A nanobody against a YbjN domain-containing protein

A phenylalanine on a strand sat amid the site, between a glycine-bearing loop and a helix carrying leucines and an arginine. The target was a YbjN domain-containing protein from Rhodospirillaceae, possibly a single domain of it. All structures and shifts in binding here came from computation, not measurement.

Target: MTDTDLHRFLTPALLRETLQAAGYRVGEAKGADGVPVLSSATNGLGFELRLFNPLPDEDDGTPPGVARFADATFRTAFQVRGELPLALVNGWNATHRFARLQLAGGSGAPDGWLIFDMDVVGLGGVTSGNLRAHVEIWDRLLQELLAWLRAELPKLAKAAPVAEPAAEASAA

Starting nanobody: EVQLVESGGGLVQAGGSLRLSCVASGIDPDDFFLAWYRQPPGNERDWVATIPLILLQYADSVKGRFTVSRDNAKNTLYLQMNSLEPEDTATYYCWDILSGIWGQGTLVTVSS

Backbone model:
Amino acid sequence: MTDTDLHRFLTPALLRETLQAAGYRVGEAKGADGVPVLSSATNGLGFELRLFNPLPDEDDGTPPGVARFADATFRTAFQVRGELPLALVNGWNATHRFARLQLAGGSGAPDGWLIFDMDVVGLGGVTSGNLRAHVEIWDRLLQELLAWLRAELPKLAKAAPVAEPAAEASAA
Amino acid sequence: EVQLVESGGGLVQAGGSLRLSCVASGIDPDDFFLAWYRQPPGNERDWVATIPLILLQYADSVKGRFTVSRDNAKNTLYLQMNSLEPEDTATYYCWDILSGIWGQGTLVTVSS
Repeated sequence: MTDTDLHRFLTPALLRETLQAAGYRVGEAKGADGVPVLSSATNGLGFELRLFNPLPDEDDGTPPGVARFADATFRTAFQVRGELPLALVNGWNATHRFARLQLAGGSGAPDGWLIFDMDVVGLGGVTSGNLRAHVEIWDRLLQELLAWLRAELPKLAKAAPVAEPAAEASAA
Repeated sequence: EVQLVESGGGLVQAGGSLRLSCVASGIDPDDFFLAWYRQPPGNERDWVATIPLILLQYADSVKGRFTVSRDNAKNTLYLQMNSLEPEDTATYYCWDILSGIWGQGTLVTVSS
């Protein structure tokens, strides 16, 4: 794979090779609709690379059975124990580019999720070098997120209990 | 200086449960950014779960079966492992993200 190689769409194999070339160990599972989900971890943070918008089988020379996708999303998500204010989310989004932070589900409930993601568009063409650059950007953003969480989460812990509720211990 | 000591490993039959402990010293409660990793026999260490303060993250292979919790008074991280499968056989390690220090590990063997 050479940095100037051009790809007209994304495939699970292309994204796996891109991550592996960057030094990541890559797991793969089927998502809810049978679409492959790639997973990895770096510096103690797990993440996924999800494929979206499948392209129909057309006469572009692609072999049958090779799934092709228009875009993908890098994603990491945390289950939230305790309360997490929307101001935390806006603080990241107002000061960072490329990846967005969002709070999904019930704010302040045991089932809340803190989601961090970055989109990649392959439709229209991308080079292998562009895909590698996105992996490098994602890795750097994960490190920045960790540093930012370290700076911001203790402020919340001092305003609210940090211990896990006993009811949540039984959910496993 | 950061020190992490894991315990609670052992032999268990498939479907069983174990609770691992990681006693941490030299870590400020506000810097409690710990992760669990495991190393299956003959393989590299794989990420299992992470707990940056009030946030929790699990690998897909353990979601719904494993739960991370902490006890601030004892400066201890727990990994509750339920519905164990033979594929869960590994040495389990606690890892401090901020310092890069690993514990010594505790062996879990799940027999079929």

Numbering ran sequentially along each chain. Each variant was built on, and compared with, the best design so far, called the template. Changed residues always belonged to the nanobody, and the residues they touched to the target. Initially, CDR2 lay along the target's Phe78 to Arg81, CDR1 met the helix around Arg150, and CDR3 and the framework surrounded Gly44.

The first variant put isoleucine in place of Asp30 and leucine in place of Phe33, both in CDR1. Asp30 had grazed Pro154 and Lys158, while Phe33 had rested on Leu146, Leu149 and Arg150. Predicted binding against the template: far worse. No reliable pose emerged. Leucine may have covered less of the helix than the ring, though either change could have been responsible.

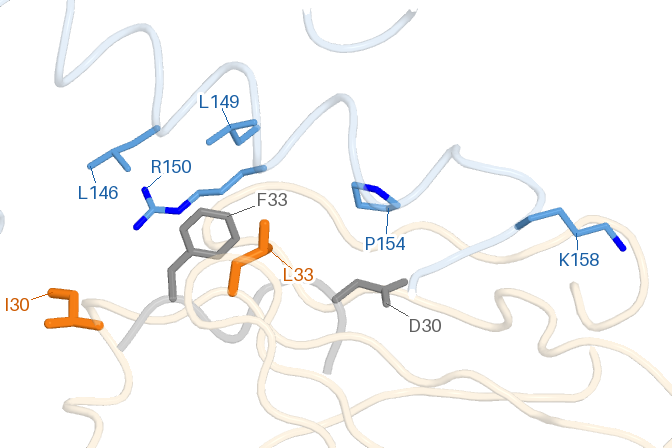
Leucine at 33 and isoleucine at 30 near the target's Leu146, Arg150 and Pro154, with old side chains gray, new ones orange and target residues blue. Throughout, dashed lines are the polar contacts of just the one model drawn; the description keeps to bonds found in a majority of the models.

Next came serine in place of Asp30 and tryptophan in place of Tyr58, a CDR2 residue that had only brushed Gln79 and Arg81. Given these changes, the model expected greatly diminished binding. It could not place the nanobody with confidence, and such light original contacts did not explain the loss.

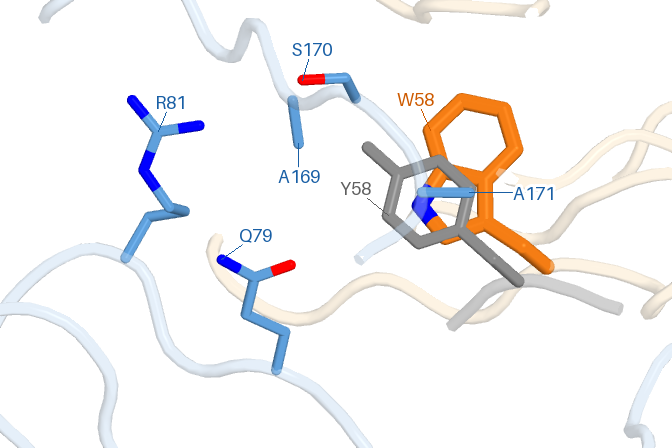
Tryptophan at 58 near the target's Gln79 and Arg81.

Tyrosine went in place of Leu55 and isoleucine in place of Leu56, both in CDR2. Leu55 had nestled among Phe78, Val80, Leu114, Leu149 and Leu153. Leu56 had made a backbone-to-backbone hydrogen bond with Gln79 and leaned on Arg81. If these changes went ahead, the template was predicted to remain much the better binder. The pose was uncertain. A larger ring with a hydroxyl may have suited that hydrophobic pocket poorly.

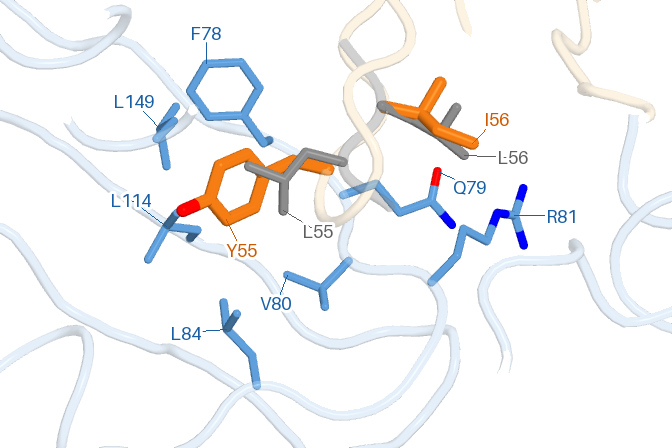
Tyrosine at 55 and isoleucine at 56, laid onto the earlier pose, near the target's Phe78, Gln79 and Arg81.

Another variant had methionine in place of Leu53, which had lain against Leu153 and Pro154, and isoleucine in place of the pocket residue Leu55. The prediction came back far worse than the template, with no dependable pose. Both changes kept hydrophobic character, so shape probably mattered: isoleucine branches closer to the backbone, and methionine is unbranched and more flexible.

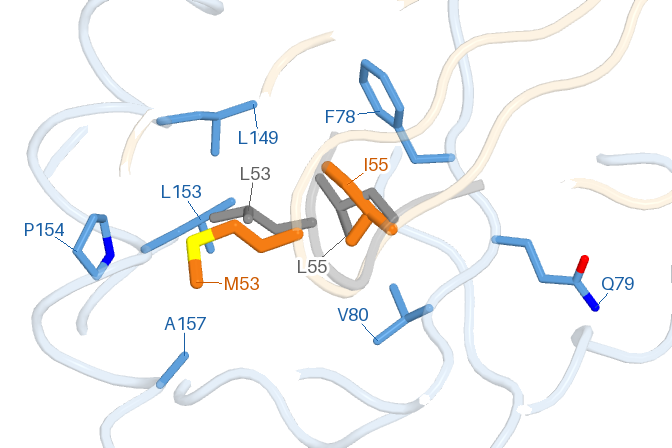
Isoleucine at 55 and methionine at 53 near the target's Phe78, Leu153 and Pro154.

Glutamate in place of the peripheral Asp30 was paired with valine in place of Ile54, whose backbone had hydrogen-bonded to that of Arg81. With this pair, the model expected weaker binding. No pose was convincing. Valine retains the same backbone groups, so the old hydrogen bond offered no explanation.

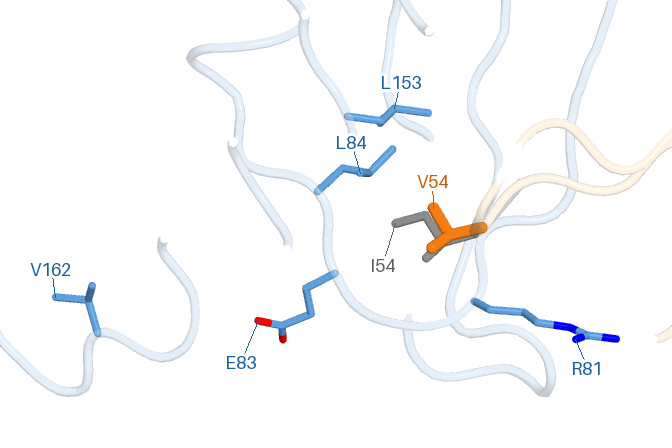
Valine at 54 near the target's Arg81 and Leu84.

Tyrosine in place of Thr50 came with tryptophan in place of Ile54. These CDR2 residues had hydrogen-bonded to the backbones of Gly44 and Arg81, respectively. The template was predicted to outperform this variant by a wide margin. The complex could not be modelled reliably, perhaps because large rings crowded places where the chains approached closely.

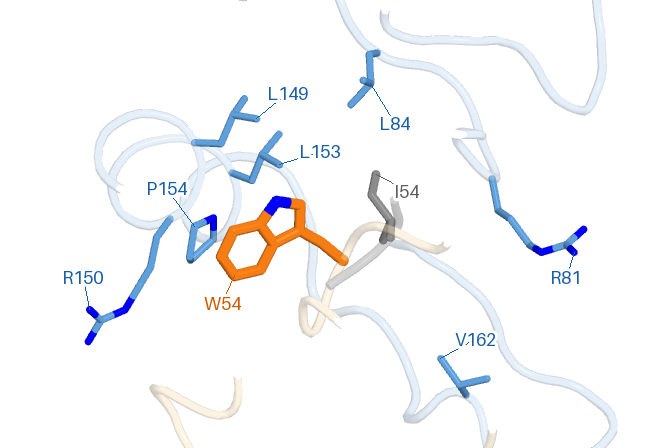
Tryptophan at 54 near the target's Arg81, Leu84 and Leu153.

Tryptophan was tried in place of Leu55, in the pocket, with alanine in place of Leu56, beside Gln79 and Arg81. Computed binding relative to the template: far worse. No settled pose resulted. Tryptophan may have overfilled the pocket, while alanine left little side chain to meet Arg81.

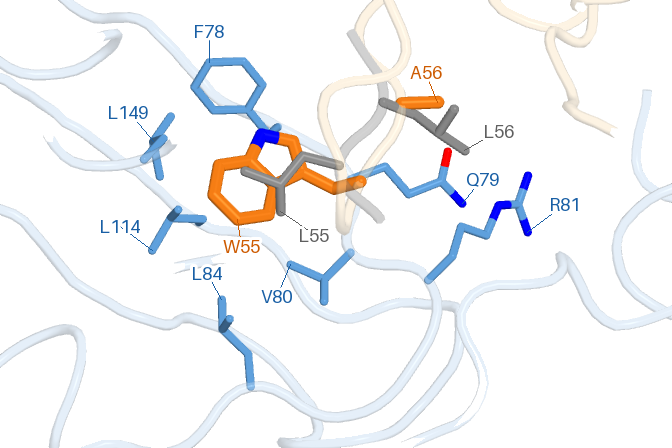
Tryptophan at 55 and alanine at 56, laid onto the earlier pose, near the target's Phe78, Arg81 and Leu114.

Asparagine went in place of Asp30, at the edge near Pro154, and phenylalanine in place of Leu56, beside Gln79 and Arg81. Given these changes, the model expected improved binding, and this variant became the template. Asn30 now packed against Pro154, and Phe56 kept the leucine's contacts. The nanobody's Tyr37 lost its packing on Gly44, and its Trp47 a hydrogen bond there. A neutral amide may have sat more comfortably against proline than a charge had, but neither change was tested alone.

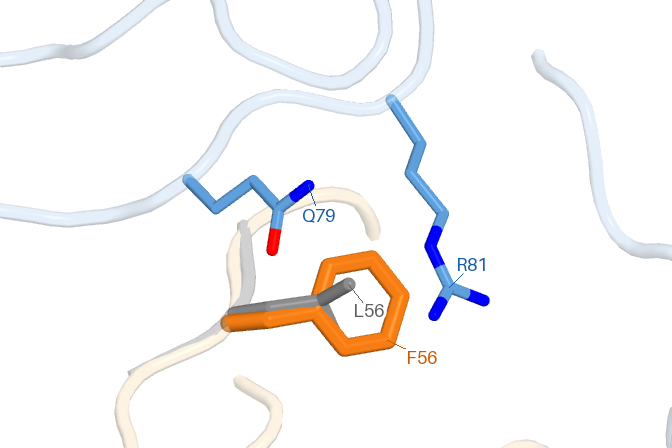
Phenylalanine at 56 beside the target's Gln79 and Arg81.

Valine in place of Ile54 was then combined with leucine in place of Phe56. In this template, Ile54 had touched Leu84 as well as bonding to Arg81, and Phe56 had met Gln79 and Arg81. The template was predicted to stay far ahead, and the variant had no trustworthy pose. Since leucine at 56 had allowed a pose in the starting design, suspicion fell on the shorter valine.

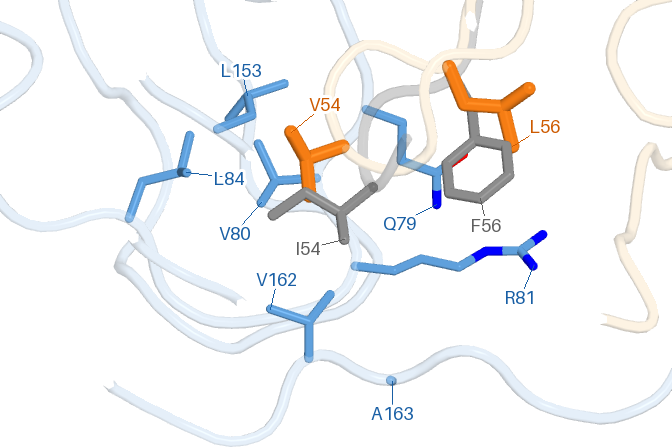
Valine at 54 and leucine at 56, laid onto the earlier pose, near the target's Gln79, Arg81 and Leu84.

Glutamate went in place of Asp31, the CDR1 residue salt-bridged to Arg150, with valine in place of Ile54, next to Arg81 and Leu84. The predicted result against the template was worse. Glu31 preserved the salt bridge and Val54 the backbone bond, but the contact with Leu84 disappeared. Isoleucine's extra carbon probably supplied useful reach.

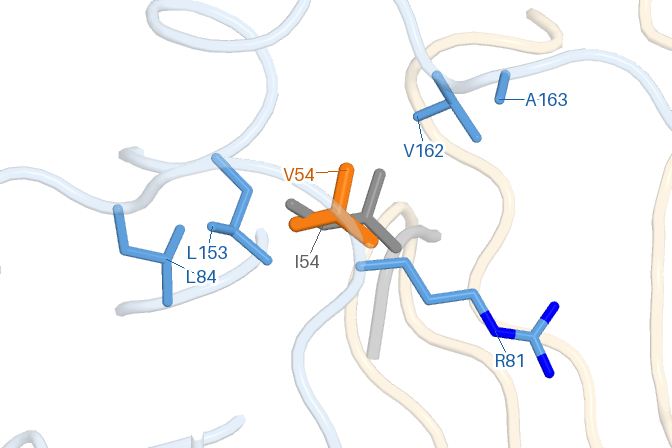
Valine at 54 near the target's Arg81 and Leu84.

The next variant carried leucine in place of Pro52, a CDR2 residue resting on Phe78, and leucine in place of Phe56, beside Gln79 and Arg81. Here the model expected greatly improved binding, and the variant became the template, with Asn30 retained. Leu52 reached both Phe78 and Leu146, Leu56 kept the same partners, and the nanobody's Trp47 regained its bond to Gly44. The likeliest reason was that Leu52 bridged hydrophobic surfaces on strand and helix, although it was not tested separately.

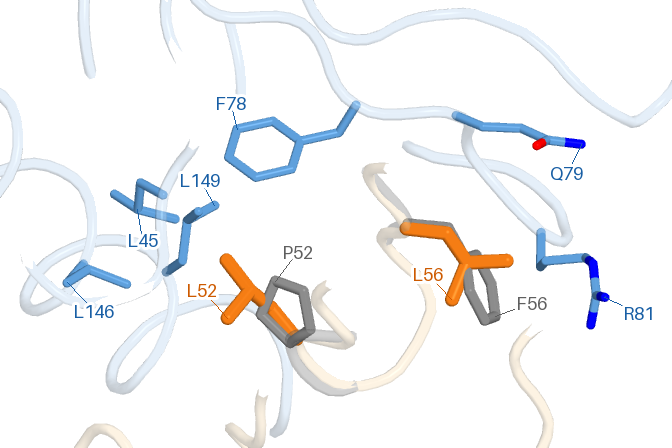
Leucines at 52 and 56 near the target's Phe78, Arg81 and Leu146.

In CDR3, histidine went in place of Ile97, which had touched Gly44 and Leu146, and aspartate in place of Leu98, which had lain against Arg150. With these changes, the template was predicted to be roughly matched, and it was kept. Asp98 added a salt bridge to Arg150, while His97 held only Leu146. The nanobody's Asn30 and Glu44 also stopped packing on the target's Pro154 and Arg25, respectively. The charge pair may simply have offset lost packing.

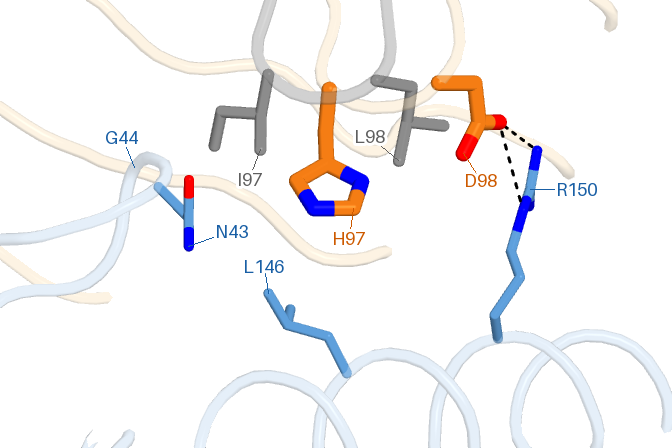
Histidine at 97 and aspartate at 98 near the target's Gly44, Leu146 and Arg150.

Tyrosine in place of Ala35, which had barely reached Gly44, accompanied aspartate in place of Gln57. That CDR2 glutamine had hydrogen-bonded to Thr76 and the backbones of Gly46 and Ala77, and packed against Ala77 and Phe78. Predicted binding against the template: far worse. No credible pose was found. Aspartate is shorter and lacks glutamine's hydrogen-bond donor, so it probably could not sustain that network; tyrosine may also have crowded the loop.

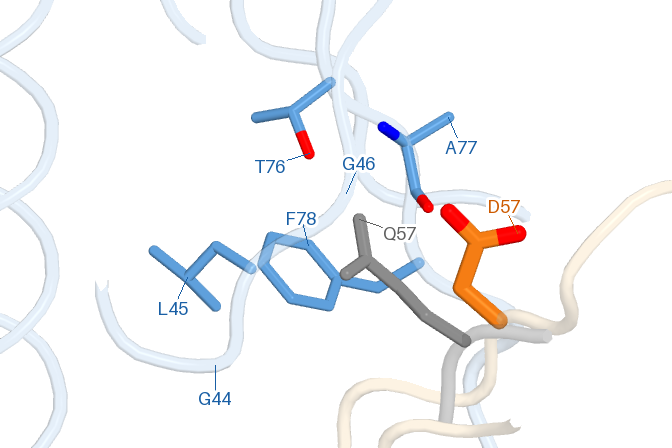
Aspartate at 57, laid onto the earlier pose, near the target's Gly46, Thr76 and Ala77.

Valine went in place of Ile54, by Arg81 and Leu84, and glutamine in place of Leu55, in the pocket. Given this pair, the model expected sharply diminished binding. Val54 kept its backbone bond and touched Arg81 and Val162, but not Leu84. Gln55 retained Phe78 and Leu153 while losing Val80, Leu114 and Leu149. A polar amide was presumably a poor filling for this greasy hollow.

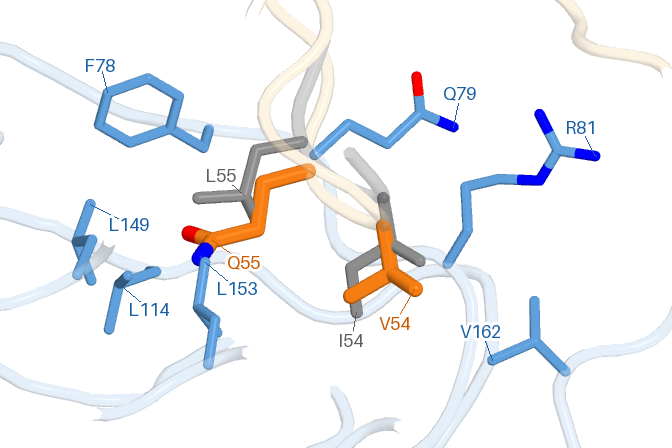
Glutamine at 55 and valine at 54 near the target's Phe78, Arg81 and Leu153.

Tyrosines went in place of both Leu55, in the pocket, and Leu56, along Gln79 and Arg81. The template was predicted to remain the better binder. Both tyrosines kept the old contacts, and Tyr55 added Leu84. Elsewhere, the nanobody's Tyr58 and Val68 gained hydrogen bonds to Arg81, and its Gln57 packed on Gly46. However, its Asn30 and Leu53 left Pro154, and its Phe33 left Leu149. The extra bulk seemed to have eased the nanobody away from the helix.

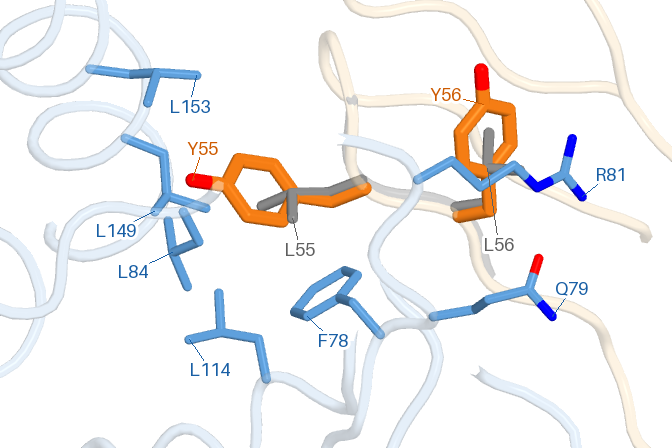
Tyrosines at 55 and 56 near the target's Phe78, Arg81 and Leu84.

Glutamines were tried in place of Asn30, against Pro154, and Leu56, against Gln79 and Arg81. Computed binding came out about equal to that of the template, which stayed. Both positions kept their contacts. Position 56 probably tolerated a polar residue because its hydrogen bond came from the backbone.

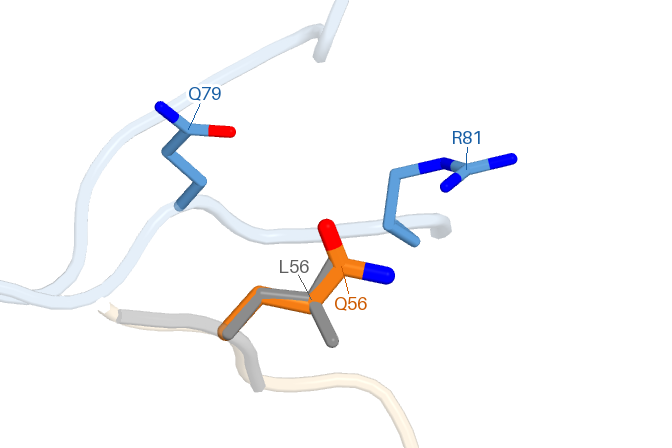
Glutamine at 56 beside the target's Gln79 and Arg81.

Aspartate in place of the pocket's Leu55 came with valine in place of Ile97, which had touched Gly44 and Leu146. For these changes, the model expected much weaker binding and gave no reliable pose. Burying a charge among hydrophobic residues was the likelier cost.

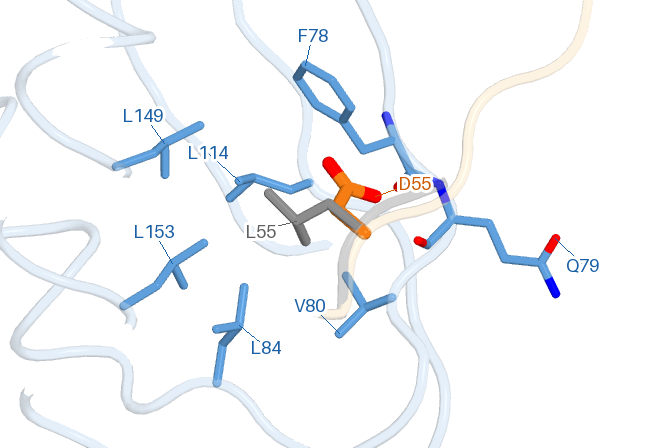
Aspartate at 55, laid onto the earlier pose, near the target's Phe78, Val80 and Leu114.

Proline went in place of Leu52, which had spanned Phe78 and Leu146, and lysine in place of Leu56, beside Gln79 and Arg81. The template was predicted to bind far better than this variant, whose pose was uncertain. Proline presumably gave up the reach to Leu146, and lysine may have been repelled by Arg81.

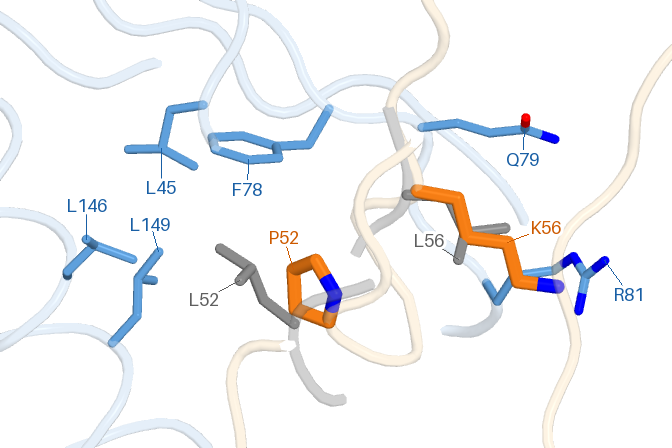
Proline at 52 and lysine at 56, laid onto the earlier pose, near the target's Phe78, Arg81 and Leu146.

The best design overall carried asparagine in place of Asp30 and leucine in place of Pro52. It was predicted to bind far better than the start, with a confidently modelled interface.

Final nanobody: EVQLVESGGGLVQAGGSLRLSCVASGIDPNDFFLAWYRQPPGNERDWVATILLILLQYADSVKGRFTVSRDNAKNTLYLQMNSLEPEDTATYYCWDILSGIWGQGTLVTVSS

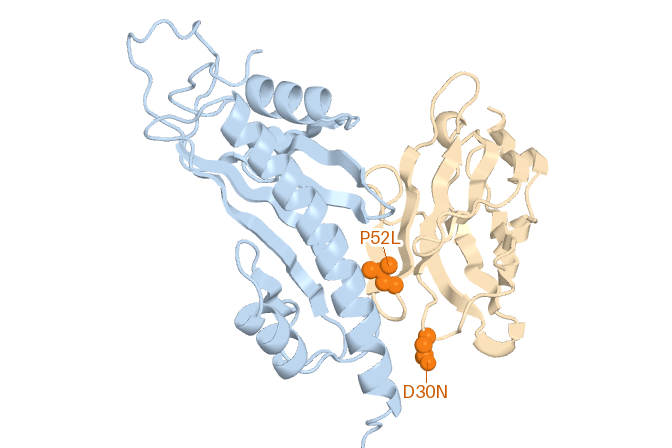
The whole final complex, with the target pale blue, the nanobody pale orange and side chains differing from the start as orange spheres.

The predictions favored a hydrophobic CDR2 fitted between the target's strand and helix: leucine at 52 spanning Phe78 and Leu146, leucine at 53 on Leu153 and Pro154, isoleucine at 54 reaching Leu84, and leucine at 55 in the pocket. Backbone bonds from 54 and 56, and a glutamine at 57, secured the edge of the strand. On the helix, the favored design kept Phe33, an acid at 31 facing Arg150 and a neutral amide at 30. Its Tyr37, Trp47 and Thr50 bonded to the backbone of the target's Gly44, and its Glu44 and Asp46 paired with the target's Arg25.

Position 56 accepted leucine, phenylalanine or glutamine, and an added salt bridge from 98 brought no net predicted gain. The predictions argued against any tested substitute at 55, whether larger, differently branched, polar or charged. They also disfavored valine at 54, a return to proline at 52, large rings near the target's Gly44, and aspartate at 57, though each of these was seen only alongside another change.